# Design review: a minibinder against a putative sigma-54 modulation protein

The starting design was a helical minibinder of 65 residues, modelled against a putative sigma-54 modulation protein from Flavobacteriaceae.

Target sequence: MHINIQFVKIKNSDALAEFINQQLEKLQNKYEWLIRAEVFIKWESQAIGKDKICEIELSAPGPRIYAEARADNFELAVKNTVAELEQQLKKRKAVFQNH

Starting design: MSEGELIYYYFKLMARLLKYEESGGKDEKYRLSEKEKEELRKAFEKHREFMREFFDEEELFRLLQ

Predicted starting complex, target first:
Amino acid sequence: MHINIQFVKIKNSDALAEFINQQLEKLQNKYEWLIRAEVFIKWESQAIGKDKICEIELSAPGPRIYAEARADNFELAVKNTVAELEQQLKKRKAVFQNH
Amino acid sequence: MSEGELIYYYFKLMARLLKYEESGGKDEKYRLSEKEKEELRKAFEKHREFMREFFDEEELFRLLQ
């Protein structure tokens, strides 16, 4: 799967980018029909708490799959976003396999 | 192989085709053989209504030429 990571108006982090790549590589190994991932890493500087945001859009057979999460740190936001994506991917896989 | 397992196999082939196209025909690991392309053509004809929910038919037939 092609993975594109954008740090929106914040400084890039090689460590966070590597963590995101590892999470999404695990996901694509389970769901080999994934085509592309667009990742947006955001910070809400004026928010009090849960000011770190991850948004991920997946290209796959059928409509695109989207999830987002807020957390106190970026790694937790990424983990929670990926968990929500996997819940949606399980449902779509079941549609393929149970047809 | 069950019907569901076979359809899942075809969806993996469809994803490979689209990834190959997205690479501009440069990522050889995603390239389909002529046999695999023919399998997809037949699968789409047999399962047209179901597969149309997930893939653009006109685009796929263009890519399978």

Helix 1 supplied most of the interface. Its I7, Y8, F11 and A15 covered a largely hydrophobic patch around the target's W33, P61, F96 and H99, while L18 and K19 lay against target I35. Binder K12 and E22 formed salt bridges with target E32 and R36, respectively. From helix 3 and the following loop, F50 met target H99, and F54 and F55 met target P61. Binder Y30 hydrogen-bonded to the backbone of target M1.

All structures and binding effects described here were computed, not measured. Each variant was made from the incumbent, the best design up to that point, and compared with it.

## F to V at position 11

The predicted consequence of F to V at position 11 was a large gain in complex formation. The phenylalanine, in helix 1, had rested on target P61 and F96. Valine kept both and added target W33, so its compact, branched shape may have seated the helix more comfortably on this patch. The variant became the incumbent.

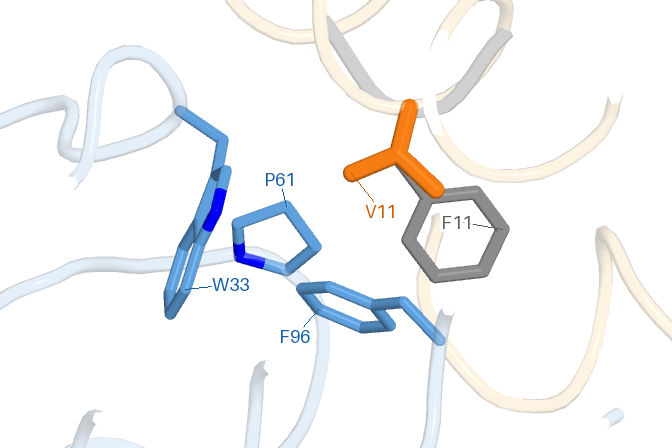
F to V at position 11, with the old side chain in gray, the new one in orange, and target W33, P61 and F96 in blue. Each close-up shows one of several predicted models, with close polar atoms joined by dashes; some don't hold up in repeat predictions, and the text doesn't count them.

## Y to L at position 8 and K to M at position 19

The variant with Y to L at position 8 and K to M at position 19 was a weaker predicted binder than the incumbent. Leucine still touched target K93, F96 and Q97 but lost the hydrogen bond and packing with W33. Methionine stayed on target I35 without the hydrogen bonds to the target backbone at H2, E32 and L34. Either loss could have been responsible, and neither swap was kept.

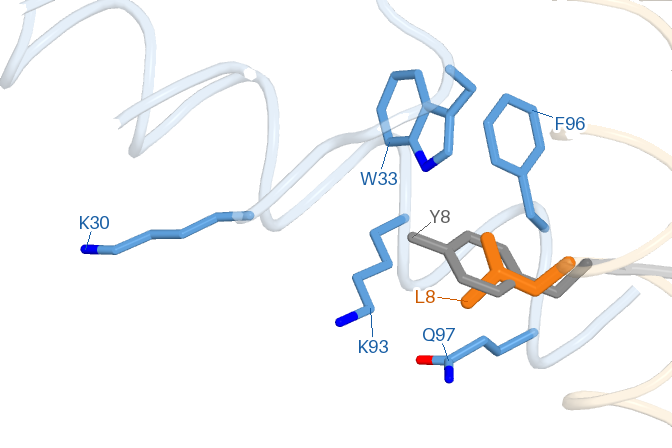
Y to L at position 8, beside target W33, K93, F96 and Q97.

## Y to R at position 8

What Y to R at position 8 produced was far weaker predicted binding. Tyrosine had lain among target W33, K93, F96 and Q97, whereas arginine could not be placed reliably. A flexible cation near target K93 was probably a poor substitute for an aromatic ring. The incumbent stood.

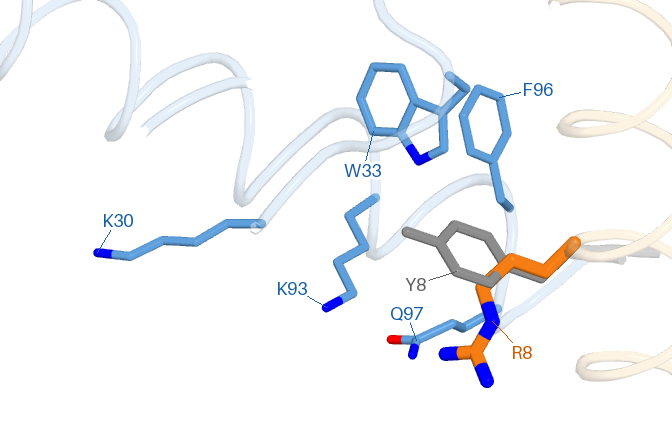
Y to R at position 8, with target W33, K93, F96 and Q97.

## E to F at position 53

Here E to F at position 53 lowered predicted binding. This helix 3 position only grazed target G62, before and after, so the ring found no new surface to cover. The contacts did not explain the loss, and the glutamate stayed.

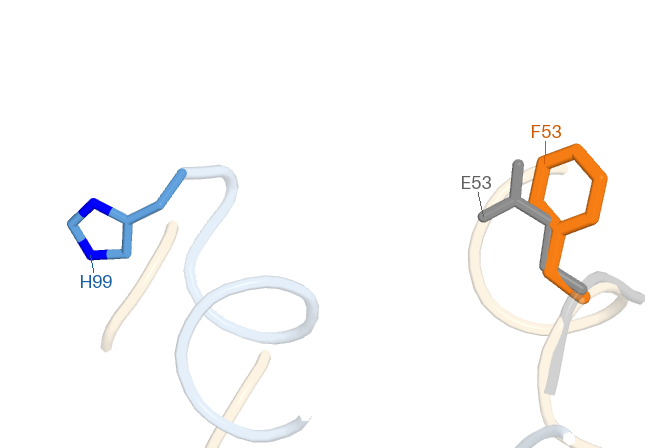
E to F at position 53, shown with target H99.

## K to R at position 19

For complex formation, K to R at position 19 meant a large predicted loss. Arginine preserved the charge, the packing on target I35 and the hydrogen bonds to the backbone of target E32 and L34. Only a backbone hydrogen bond with target H2 disappeared, which seemed little for such a drop. The broader guanidinium group may have fitted poorly here, and lysine was retained.

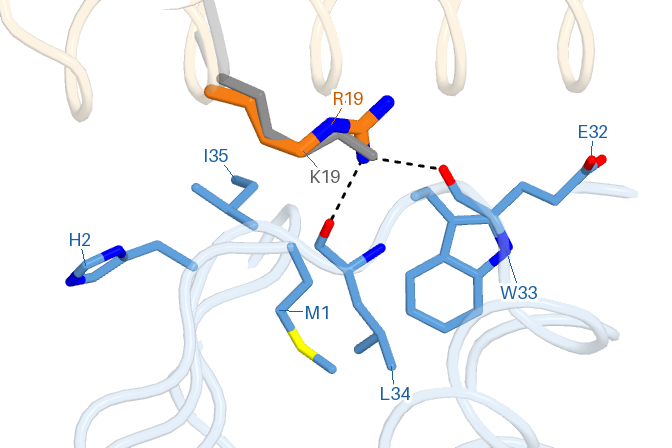
K to R at position 19, among target H2, E32, L34 and I35.

## E to Y at position 22

With E to Y at position 22, the variant was predicted to bind about as well as the incumbent. Glutamate had touched target H2 and paired with target R36. Tyrosine merely brushed H2, and binder L18 came away from target I35. The salt bridge therefore appeared dispensable, but the swap offered no advantage and was not adopted.

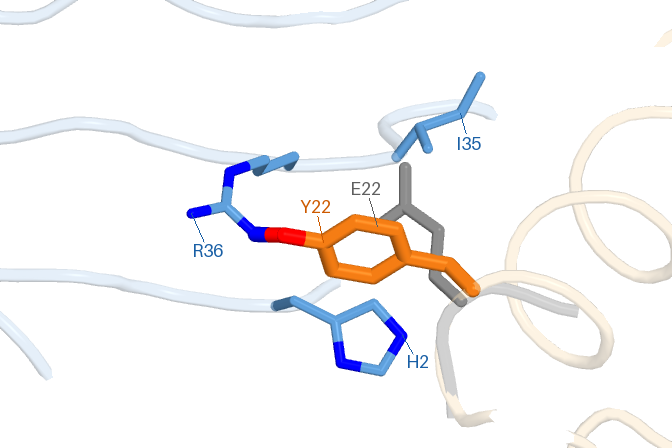
E to Y at position 22, near target H2, I35 and R36.

## F to V at position 54

F to V at position 54 produced weaker modelled binding. From helix 3, the ring had spanned target P61, G62, V95 and F96. Valine kept the main-chain hydrogen bond with target G62 but packed only against P61. It was probably too short to bridge the target's loop and helix, and phenylalanine remained.

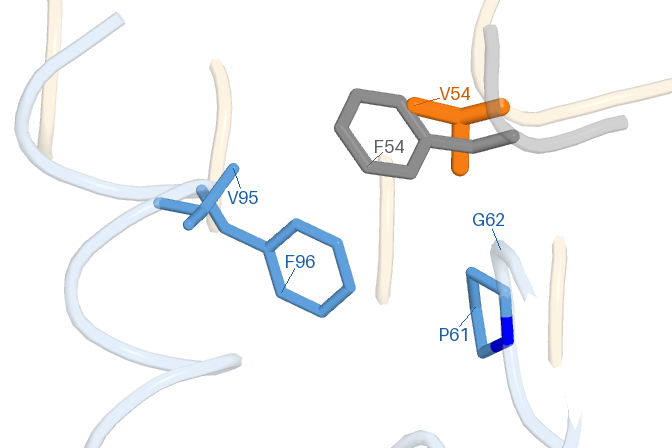
F to V at position 54, with target P61, G62, V95 and F96.

## S to Y at position 23 and F to A at position 50

Together, S to Y at position 23 and F to A at position 50 lowered predicted binding. Serine had scarcely reached target H2, while tyrosine lay against target M1 and H2 and hydrogen-bonded to their backbone and that of I35. Alanine still touched target H99, and other contacts appeared, although binder Y30 lost its bond to target M1. That loss or the missing ring at position 50 may have outweighed the additions. Both swaps were dropped.

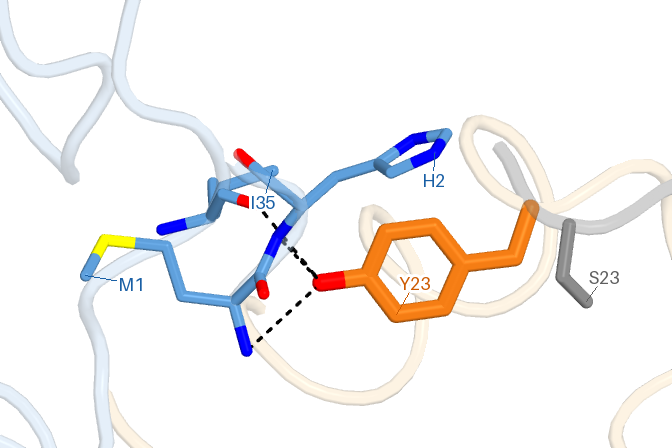
S to Y at position 23, beside target M1, H2 and I35.

## E to D at position 22 and F to I at position 55

The computed consequence of E to D at position 22 with F to I at position 55 was a gain in complex formation. The shorter acid kept the salt bridge with target R36 and traded contact with target H2 for I35. Isoleucine, in the loop, held no lasting contact, but binder M14 now met target P61, and binder F50 reached target V95. The interface may have settled more snugly, though neither swap could be credited alone. Both entered the incumbent.

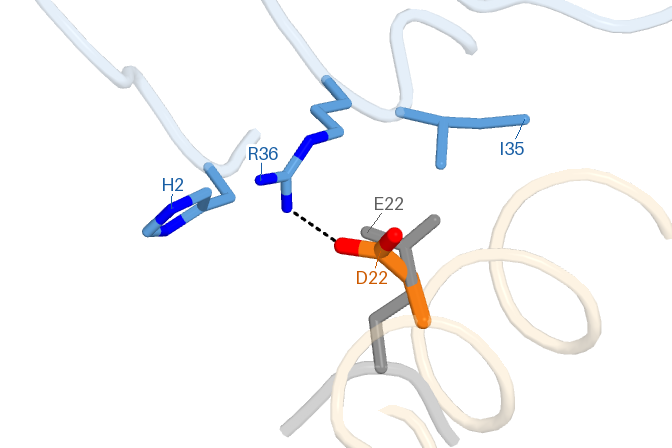
E to D at position 22, with target H2, I35 and R36.

## V to A at position 11 and F to L at position 50

The variant carrying V to A at position 11 and F to L at position 50 was a far weaker predicted binder. Alanine kept target F96 but lost W33 and P61, and leucine kept target H99 but lost V95 and F96. Thinning the hydrophobic contact from both helices was the likely cause, and the pair was rejected.

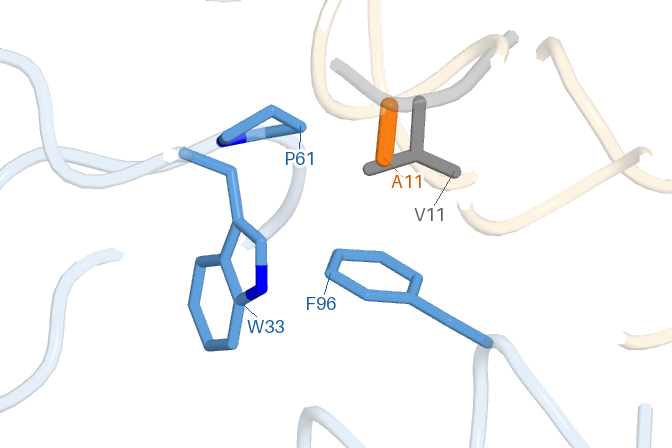
V to A at position 11, facing target W33, P61 and F96.

## Y to N at position 8 and K to I at position 12

What Y to N at position 8 and K to I at position 12 produced was much weaker computed binding. Asparagine only skimmed target W33, giving up the tyrosine's hydrogen bond and broad packing. Isoleucine still touched target E32 but had no charge for the salt bridge. The two effects could not be separated, and the incumbent was unchanged.

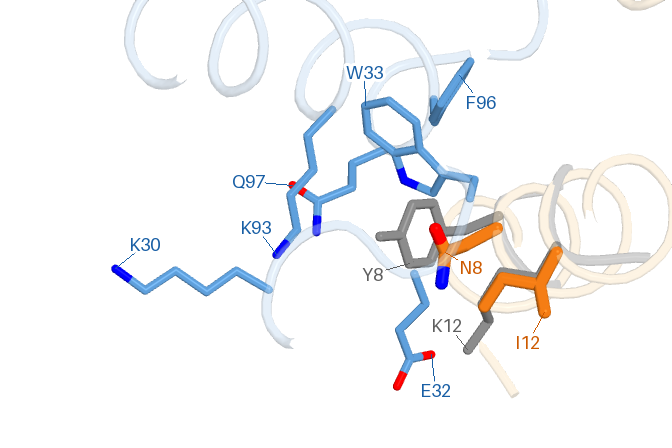
Y to N at position 8 and K to I at position 12, with target E32, W33, K93, F96 and Q97.

## E to F at position 53, on the updated incumbent

In this background, E to F at position 53 again lowered predicted binding. Glutamate had made only glancing contact with target G62 and P63, and the ring now rested on P63. That added contact left the loss unexplained, although a largely exposed position might simply have suited a charged residue. The swap was discarded.

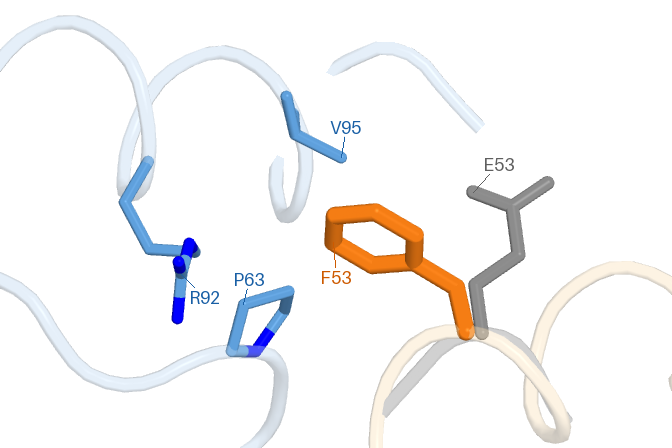
E to F at position 53, near target P63, R92 and V95.

## Y to R at position 8, on the updated incumbent

Repeating Y to R at position 8 brought a predicted loss in complex formation. This time arginine could be placed, but it only brushed target Q97 and replaced none of the ring's packing. Target P61 also lost binder V11 while gaining binder L18, which suggested a shift of helix 1. Tyrosine stayed.

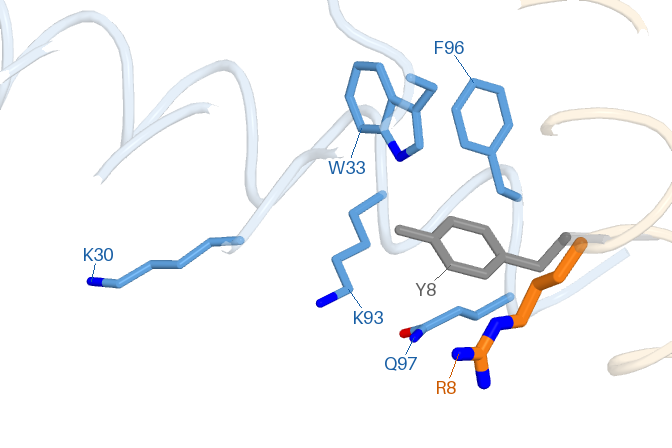
Y to R at position 8, alongside target W33, K93, F96 and Q97.

## K to R at position 12 and F to P at position 54

K to R at position 12 with F to P at position 54 made a far weaker predicted binder than the incumbent. Arginine maintained the salt bridge with target E32. Proline left the phenylalanine's site for target I35 and S59, and the main-chain bond with target G62 passed to binder E53. Proline lacks an amide hydrogen and tends to disrupt helices, making it the likelier cause, though it was not tested alone. Neither swap was kept.

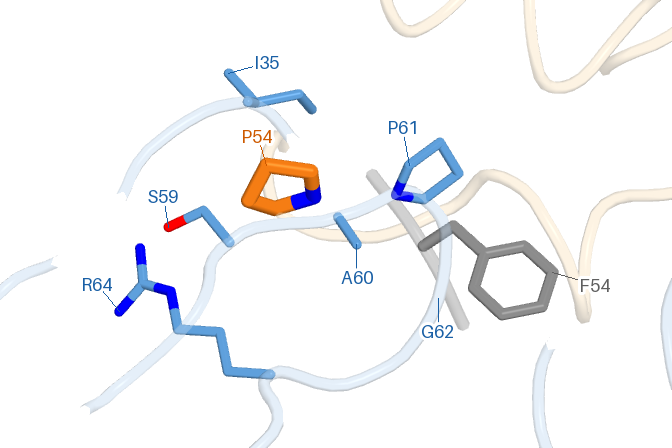
F to P at position 54, with the old binder laid onto the new pose near target I35, S59, P61 and G62.

## V to Y at position 11 and D to Q at position 22

V to Y at position 11 and D to Q at position 22 produced essentially unaltered predicted binding. Tyrosine covered target W33, P61 and F96, as valine had, and added hydrogen bonds to target R92 and the P61 backbone. Neutral glutamine lost the salt bridge with target R36 and hardly touched I35. A gain and a loss may have cancelled, or both swaps may have been neutral. Position 11 evidently could hold a ring, but the incumbent stood.

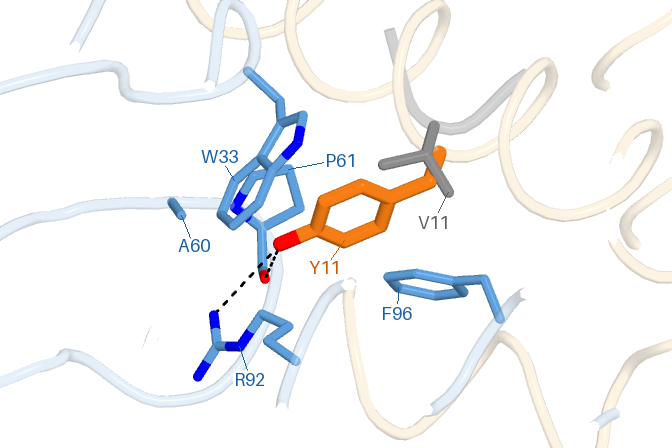
V to Y at position 11, among target W33, P61, R92 and F96.

## I to N at position 7

Here I to N at position 7 raised predicted binding. Isoleucine, early in helix 1, had leaned on target H99, whereas asparagine only grazed target F96 and H99. Binder F50 also lost target V95, so the contacts did not account for the gain. A polar side chain may have suited this rim of the interface better. The variant became the incumbent.

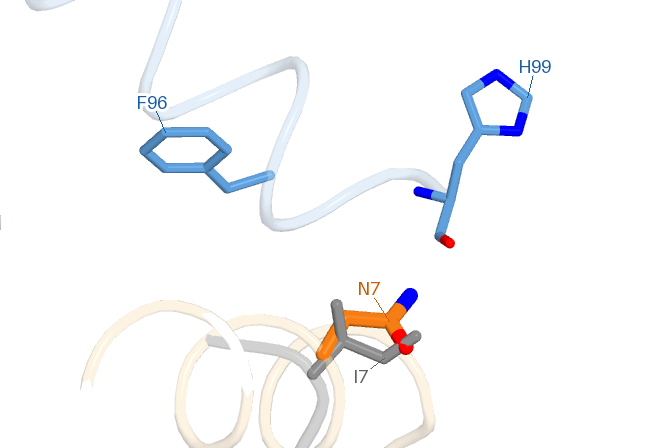
I to N at position 7, beside target F96 and H99.

## Y to K at position 8

The modelled consequence of Y to K at position 8 was a large loss in complex formation. Lysine made no stable contact, giving up the tyrosine's hold on target W33, K93, F96 and Q97. Like arginine, it offered a mobile positive charge where a flat ring apparently fitted better. The swap was rejected.

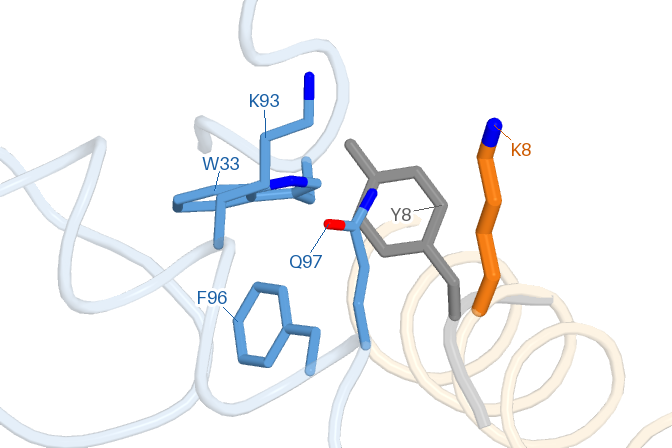
Y to K at position 8, with target W33, K93, F96 and Q97.

## The final design

The best design carried I to N at position 7, F to V at position 11, E to D at position 22 and F to I at position 55. It was predicted to bind far better than the start, and its interface was modelled with confidence.

Final sequence: MSEGELNYYYVKLMARLLKYEDSGGKDEKYRLSEKEKEELRKAFEKHREFMREFIDEEELFRLLQ

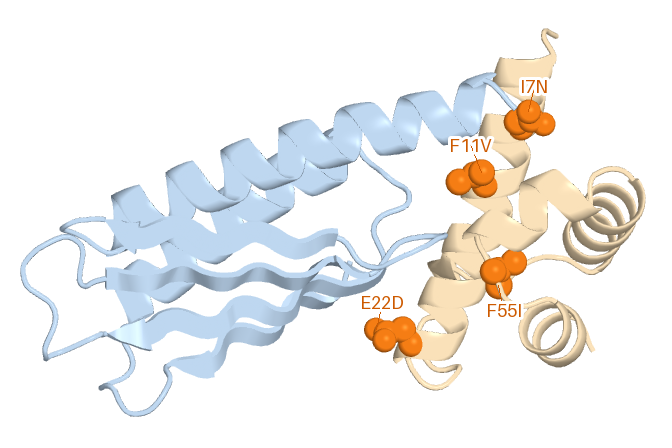
The whole final complex, with the target in pale blue, the binder in pale orange and the side chains that differ from the start as orange spheres.

## What this target wants from a binder

The predictions favored close hydrophobic cover of the target's W33, P61 and F96, carried by binder positions 8, 11 and 54. Position 8 did best with tyrosine, which combined ring packing with a hydrogen bond to target W33. At position 11, valine far outperformed phenylalanine, while tyrosine was tolerated in a paired swap. Position 54 suited a phenylalanine that reached from target P61 to V95 and F96 while its backbone bonded to target G62. Binder F50 probably helped too, although it was only replaced in pairs.

Around that core, the models preferred lysine at position 19, against target I35 and the E32 backbone, and polar residues at the rim: asparagine at 7 and glutamate at 53. The best design also paired K12 with target E32 and D22 with target R36, but the first salt bridge was never tested alone and the second appeared optional.

The predictions disfavored replacing binder Y8, putting arginine at 19 or phenylalanine at 53, and shortening F54. Alanine at 11 and proline at 54 each appeared in a pair that fared very poorly. Added contacts at the edge of the site did not reliably improve predicted binding.